Researcher: A tyrosine near the end of the target's last helix stands out at this site, among leucines and small polar residues. The target is a GTP-binding protein, possibly just one domain of it, and the binder is a helical minibinder.

The target sequence is: MSLEKHDLIHELPESKEAIHLLKTNSTHFAKLFDEYHEVDHAVHRVETGAENTSDEYLENLKKKRLNLKDQLFSMIREYEASTAS

The starting binder is: SEEDEADERLLEALLRAAEELREEAAEEGVETAEFLRAIGGIFRMLALARRVARRLRRRGLRRGRRRALRRQLRFFLRIARRDLEEQRRERAA

Folding the sequences together gives this model.
């Protein structure tokens, strides 16, 4: 069993256009997006054994990843709700 | 309606503020690549907002469609406003 990265596009494949629009046109979103993937990459390195850290450090990375994901999903969902109907 | 007129006033105010910020940065010679990307994104968001505002002027829109367009307009305005305020803070610092 392999560990999967938490790639935002894989989790929201129908949201690719929203992600592109927001990343291209909002530096706030772009900063959060890049930060999310950097943290996710760090978690992946620890979980696959490429990097060793304390359990506490890994847990903090996972909390940061979740917080960033919540912010990104909120913006994406808000955009898509504005285009529905 | 009064709500749509208020949203359009905000749109025009944000366009003026973004243009003023661009002009100030140009006059001071401090237009970094990062600033230009950010201000370009702000203008693109405001252009999207303007298109939605034009659609809201159409007659015969169903209530559900009109509500969705208002949400979309306000979303674009919110993003542009926040990004503009961030750029102003960074220049003032």
């Amino acid at each position: 069993m392999s560990l999967e990265k938490h790639d935002l596009i894989h989790e929201l494949p129908e949201s690719k256009e929203a992600i592109h629009l927001l990343k291209t046109n909002s530096t706030h979103f772009a900063k959060l997006f890049d930060e999310y993937h950097e943290v996710d990459h760090a978690v992946h390195r620890v979980e696959t054994g490429a990097e060793n850290t304390s359990d506490e450090y890994l847990e903090n990375l996972k909390k940061k990843r979740l917080n960033l994901k919540d912010q990104l999903f909120s913006m994406i969902r808000e955009y898509e709700a504005s285009t529905a109907s | 309606s009064e709500e749509d007129e208020a949203d359009e006033r905000l749109l025009e105010a944000l366009l003026r503020a973004a243009e003023e910020l661009r002009e100030e940065a140009a006059e001071e010679g401090v237009e970094t690549a990062e600033f230009l990307r950010a201000i370009g994104g702000i203008f693109r968001m405001l252009a999207l907002a303007r298109r939605v505002a034009r659609r809201l002027r159409r007659r015969g829109l169903r209530r559900g469609r009109r509500r969705a367009l208002r949400r979309q307009l306000r979303f674009f305005l919110r993003i542009a406003r926040r990004d503009l305020e961030e750029q102003r803070r960074e220049r003032a610092a």

How do they meet?

Modeller: Every structure and binding effect here is a prediction from modelled interfaces, and none is measured. That tyrosine, target Y79, lies against binder F75 and F76. The binder's third helix runs from target S82 to target K31, while its second helix covers target L21 and N25. Edits always refer to the binder, and each variant is compared with the parent, the best design so far.

Researcher: What happens with L48I and R71H?

Modeller: Predicted binding is essentially unchanged, so the starting design remains the parent. In the second helix, I48 gives up the leucine's contact with target L21, although binder F76 now reaches that residue. In the third, H71 still rests against target S82 but lacks the arginine's hydrogen bond to the target A81 backbone. Gains and losses may cancel.

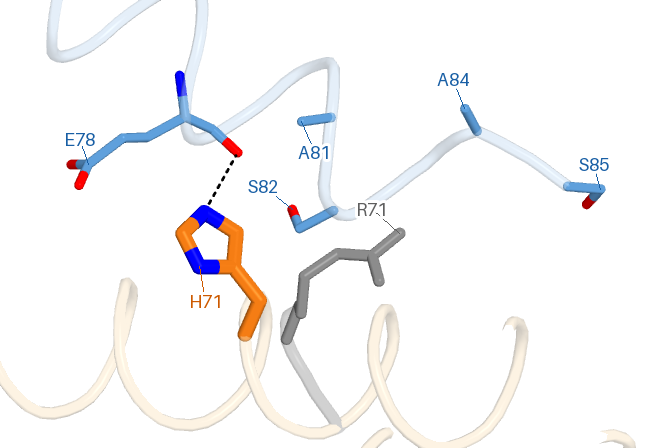
R71H is shown near target A81 and S82, with the old side chain gray, the new one orange and target residues blue. In every panel, a dashed line is a polar contact in that particular model; the description keeps to bonds found in a majority of the models.

Researcher: And A68Q with I79V?

Modeller: Predicted binding is much stronger, and this becomes the parent. Both sit in the third helix. A68 only grazes target S82 and A84, whereas Q68 lies against target T83 and A84 and hydrogen-bonds to the T83 backbone. V79, like the isoleucine, hardly meets target S26 and M75. An amide reaching exposed backbone at a helix end is a plausible explanation, but the edits come together, so neither can take the credit.

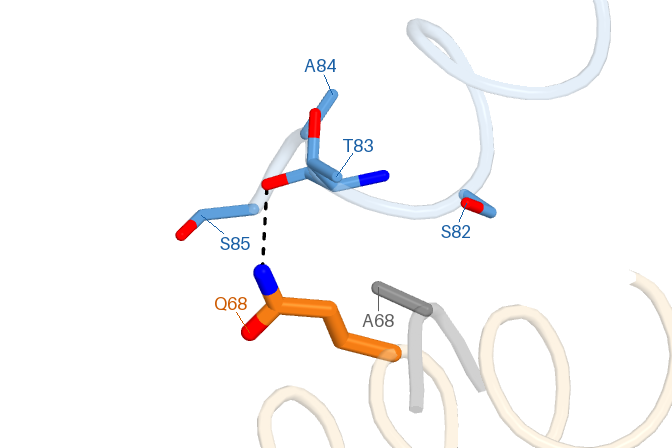
A68Q is shown beside target S82, T83 and A84.

Researcher: What about R44T, in the second helix?

Modeller: It is predicted to stabilize the complex and is carried forward. R44 hydrogen-bonds to target N25 and the T24 backbone, while T44 simply sits against N25. Binder D83 gains a bond to the target H28 backbone, but binder Q68 and R71 lose contacts. The contacts don't readily explain the gain, though a short side chain may cost less to hold still than a flexible arginine.

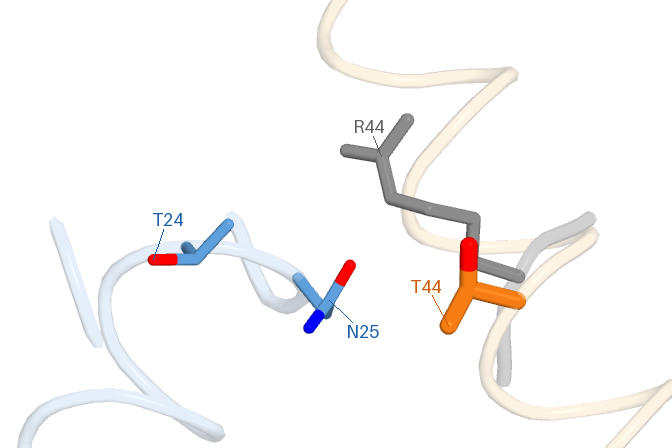
R44T is shown with target T24 and N25.

Researcher: How does F75Y with F76A fare?

Modeller: It is expected to be a much weaker binder, so the parent stays. Y75 keeps the phenylalanine's place among target L22, E78 and Y79, also touches target S82, and hydrogen-bonds to the target M75 backbone. A76 loses the ring's contact with target Y79 and finds no replacement. Uncovering that tyrosine is the likelier cost, although the pair doesn't isolate it.

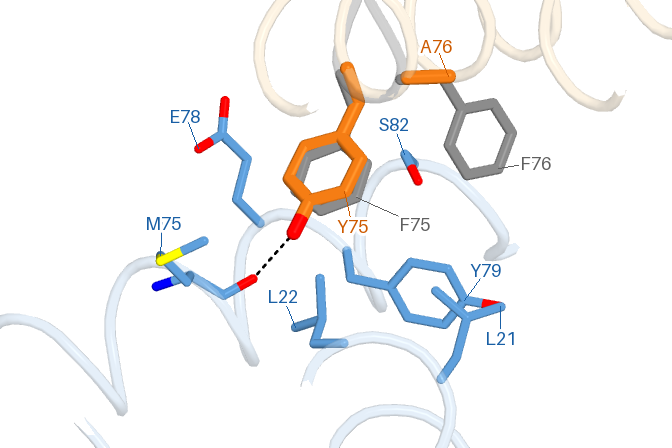
F75Y and F76A are shown around target L22, M75, E78 and Y79.

Researcher: And F75Y paired with D83T?

Modeller: Predicted binding is reduced, and neither edit is kept. Y75 again bonds to the target M75 backbone. Further along the third helix, D83 hydrogen-bonds to target S26 and the backbone of target T27 and H28, while T83 merely leans on T27. Nearby bonds rearrange, and binder E90 loses its salt bridge to target K31. A carboxylate suits backbone NH groups at the start of a helix, so its removal may be the cost.

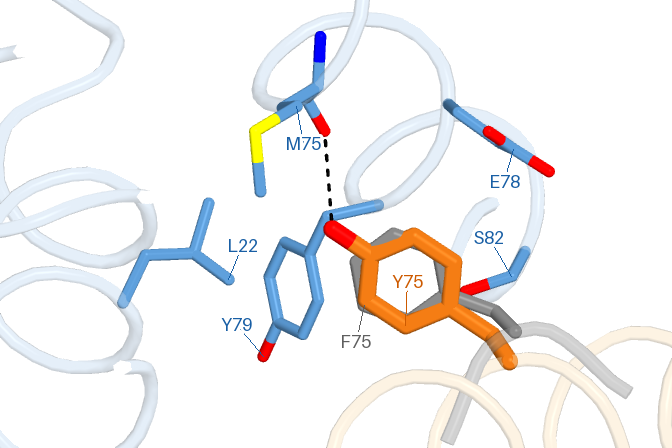
F75Y is shown with target L22, M75, E78 and Y79.

Researcher: What do V79H and R82K do?

Modeller: They are predicted to destabilize the complex severely and are dropped. In the parent, V79 sits at the edge of contact with target S26 and M75, and R82 lies against target H28. The variant has no reliable modelled placement, so its contacts can't be read. Histidine might crowd the space, or lysine might poorly replace arginine's flat end.

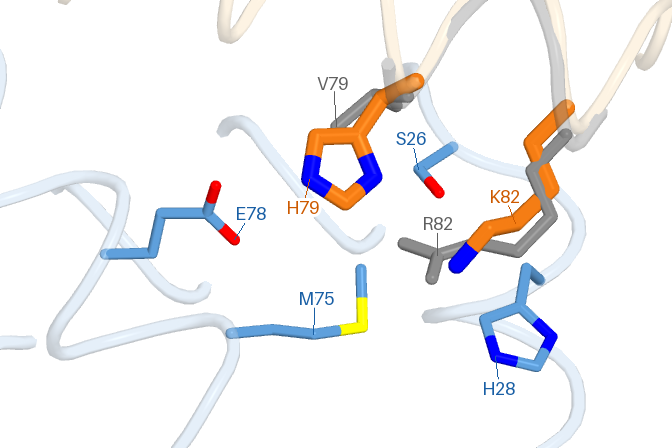
V79H and R82K are shown near target S26, H28 and M75.

Researcher: How about A38S with F76W?

Modeller: Predicted binding is about the same, and the parent stands. In the second helix, S38 hydrogen-bonds to target T27, which the alanine only brushes. W76 keeps the contact with target Y79 and extends to target L21 and L22, while binder D83 loses its bond to the target H28 backbone. A larger ring seems to fit, but the added contacts bring no net benefit.

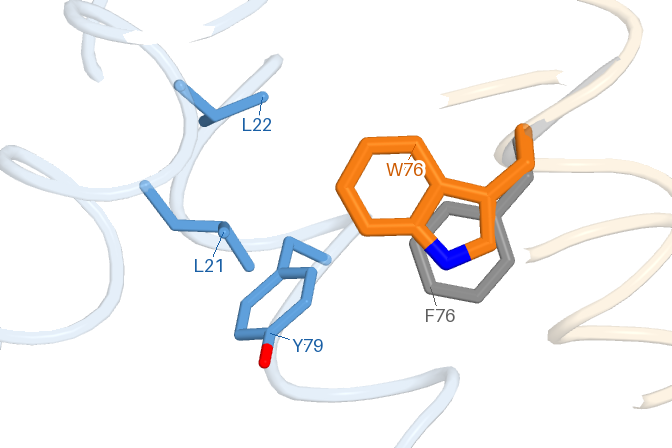
F76W is shown against target L21, L22 and Y79.

Researcher: What of M45L together with F75Y?

Modeller: This pair is computed to be favorable and becomes the parent. In the second helix, L45 keeps the methionine's contact with target N25 but lets go of target L21. Y75 holds the ring's usual contacts and adds its bond to the target M75 backbone. Binder Q68, R71 and V79 also settle against target T83, S82 and M75, respectively. The earlier losses with Y75 may therefore reflect its partner edits, though its own contribution isn't separated from that of L45.

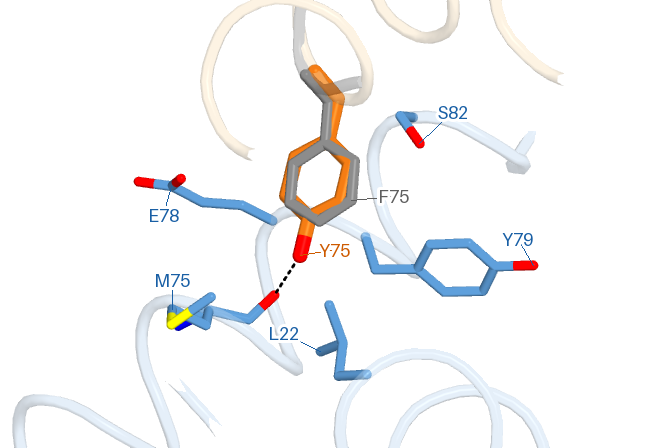
F75Y is shown among target L22, M75, E78 and Y79.

Researcher: What follows from L45V and R78Y?

Modeller: Predicted binding is far weaker, and the parent is retained. There, L45 touches target N25, and R78 in the third helix forms a salt bridge with target E78. The variant can't be positioned with confidence. Tyrosine cannot supply that positive charge and valine is less comfortable in a helix, so either could be responsible.

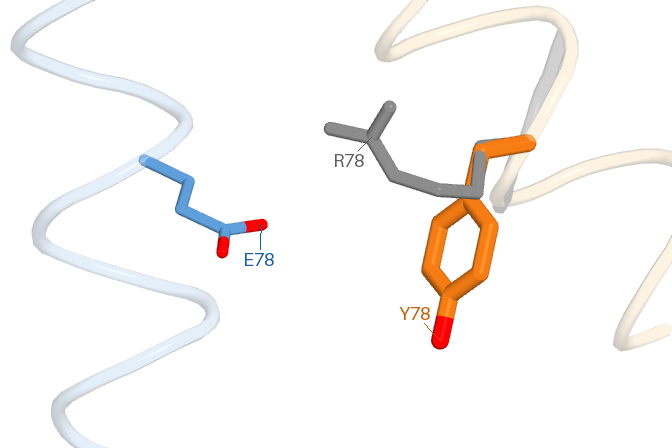
R78Y is shown by target E78, with the variant laid onto the parent's pose.

Researcher: And R82Q with E86T?

Modeller: This is expected to be a weaker binder and is set aside. Both positions face target H28 from the third helix. Q82 gains a hydrogen bond to it but loses the arginine's contact with target M75. E86 touches and hydrogen-bonds to that histidine, whereas T86 makes no lasting contact. The shorter side chains probably cover this patch less well.

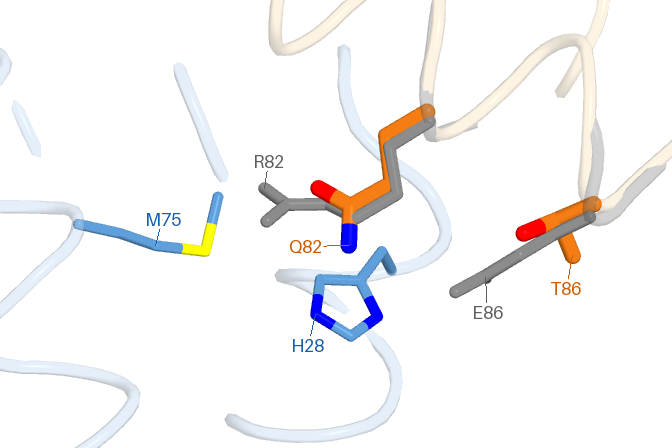
R82Q and E86T are shown with target H28 and M75.

Researcher: What about Q68K and E86N?

Modeller: They are computed to be unfavorable, leaving the parent in place. In the parent, Q68 bonds to the target S82 backbone and touches target T83, but K68 only skims that region. N86 loses the glutamate's bond to target H28. Binder R82 picks up a bond to that histidine while leaving target M75. The interface loosens at both ends, so the blame can't be assigned.

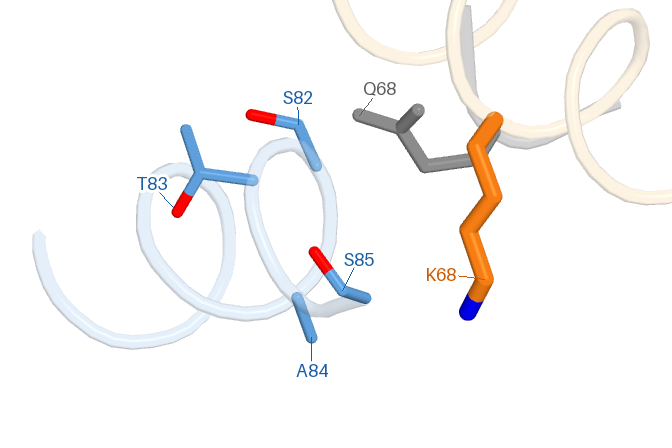
Q68K is shown near target S82, T83 and A84.

Researcher: What does Q68S do alone?

Modeller: It is predicted to destabilize the complex greatly and isn't kept. The glutamine's hold on target S82 and T83 gives way to a model with no dependable binding arrangement. Serine is probably too short to bridge the gap. Taken with alanine and lysine, this suggests the position needs both reach and a neutral amide.

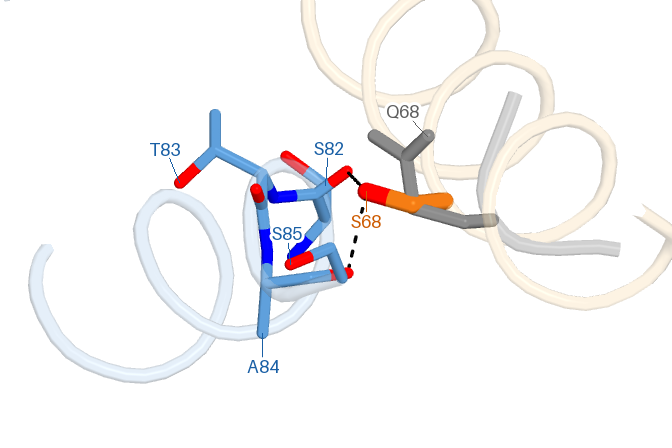
Q68S is shown beside target S82, T83 and A84.

Researcher: How do G41N and R82E fare?

Modeller: Predicted binding is sharply reduced, so both are discarded. In the parent, G41 in the second helix lies just next to target N25, and R82 spans target H28 and M75. The variant's placement is too uncertain to give contacts. Asparagine adds bulk where there may be little room, and glutamate reverses a charge, so either might disrupt the fit.

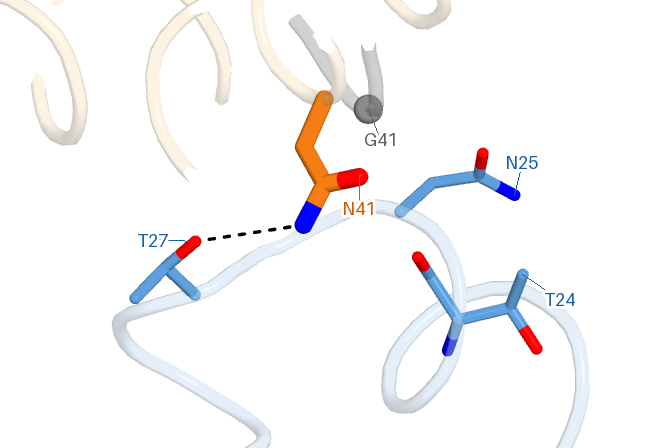
G41N is shown near target T24, N25 and T27.

Researcher: And G41L with R65Q?

Modeller: This is expected to be a far weaker binder, and the parent holds. Again, no trustworthy arrangement emerges. R65, in the third helix, has no persistent target contact in the parent, which points suspicion at position 41. Glycine may let the second helix approach target N25 closely, though neither replacement of it comes alone.

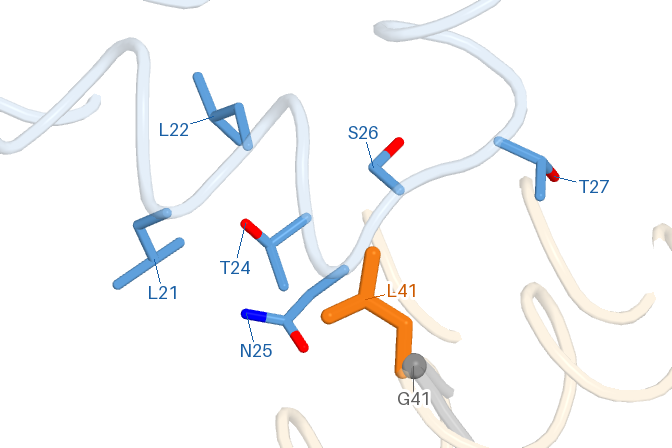
G41L is shown near target T24, N25 and S26, with the variant laid onto the parent's pose.

Researcher: What happens with D83E and E86M?

Modeller: Predicted binding is much weaker, and the pair is rejected. E83 keeps the aspartate's bonds to target S26 and the T27 backbone and adds bonds to the T27 side chain and H28 backbone. M86 touches target H28 without the glutamate's hydrogen bond. Binder V79 and R82 both leave target M75, while binder R71 bonds to the target A81 backbone. The longer acid may shift the helix, or the lost bond at 86 may matter.

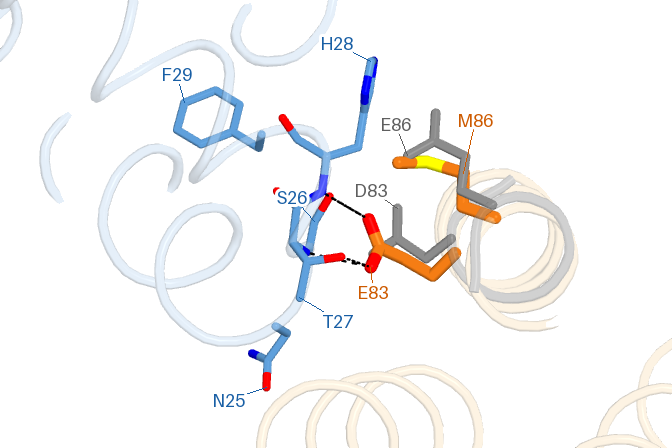
D83E and E86M are shown with target S26, T27 and H28.

Researcher: And D83T by itself?

Modeller: It is computed to be strongly unfavorable and is not adopted. T83 scarcely reaches target S26 and T27, losing the aspartate's hydrogen bonds, and binder V79 and R82 again part from target M75. This isolates the edit and suggests that a short carboxylate both fits the loop and seats the neighboring helix turn.

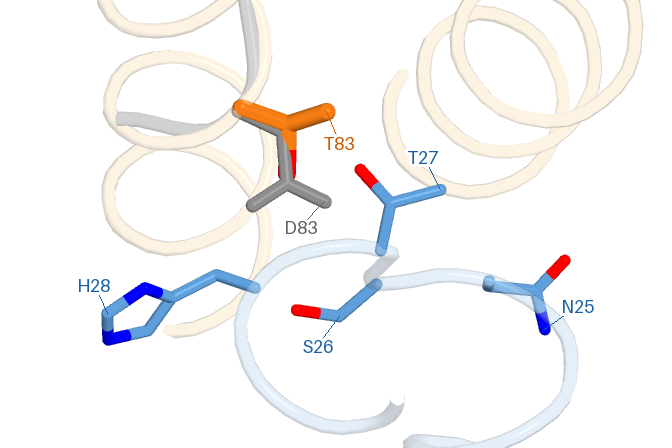
D83T is shown beside target S26, T27 and H28.

Researcher: Which design is best overall?

Modeller: The one carrying R44T, M45L, A68Q, F75Y and I79V. Its predicted binding is much stronger than the starting design's, and its interface is modelled with confidence.

Its sequence is: SEEDEADERLLEALLRAAEELREEAAEEGVETAEFLRAIGGIFTLLALARRVARRLRRRGLRRGRRRQLRRQLRYFLRVARRDLEEQRRERAA

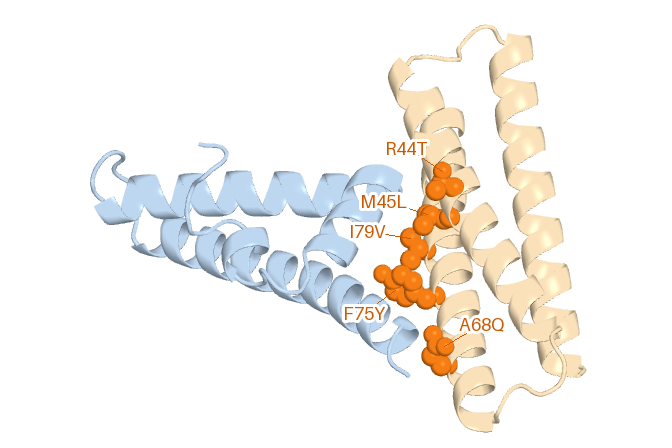
The final complex is shown with the target pale blue, the binder pale orange and the side chains that differ from the start as orange spheres.

Researcher: What does this target want from a binder?

Modeller: The predictions favor an aromatic center held between polar anchors. Binder Y75 and a large ring at 76 cover target L22 and Y79, with the hydroxyl reaching the target M75 backbone. Binder Q68 holds the backbone near target S82, and binder D83 grips target S26 and T27. These anchors have the clearest support, since single edits at either greatly weaken predicted binding.

Around them, the favored design keeps binder R78 opposite target E78, R82 and E86 around target H28, E90 by target K31, and a compact V79 against target M75. Facing target N25, it has threonine at 44, leucine at 45 and glycine at 41.

The predictions argue against shortening 68 or replacing the aspartate at 83. On evidence from paired edits, they also discourage bulk at 41, a small residue at 76, and losing the charges at 78, 82 or 86. Extra contacts alone do not reliably improve predicted binding.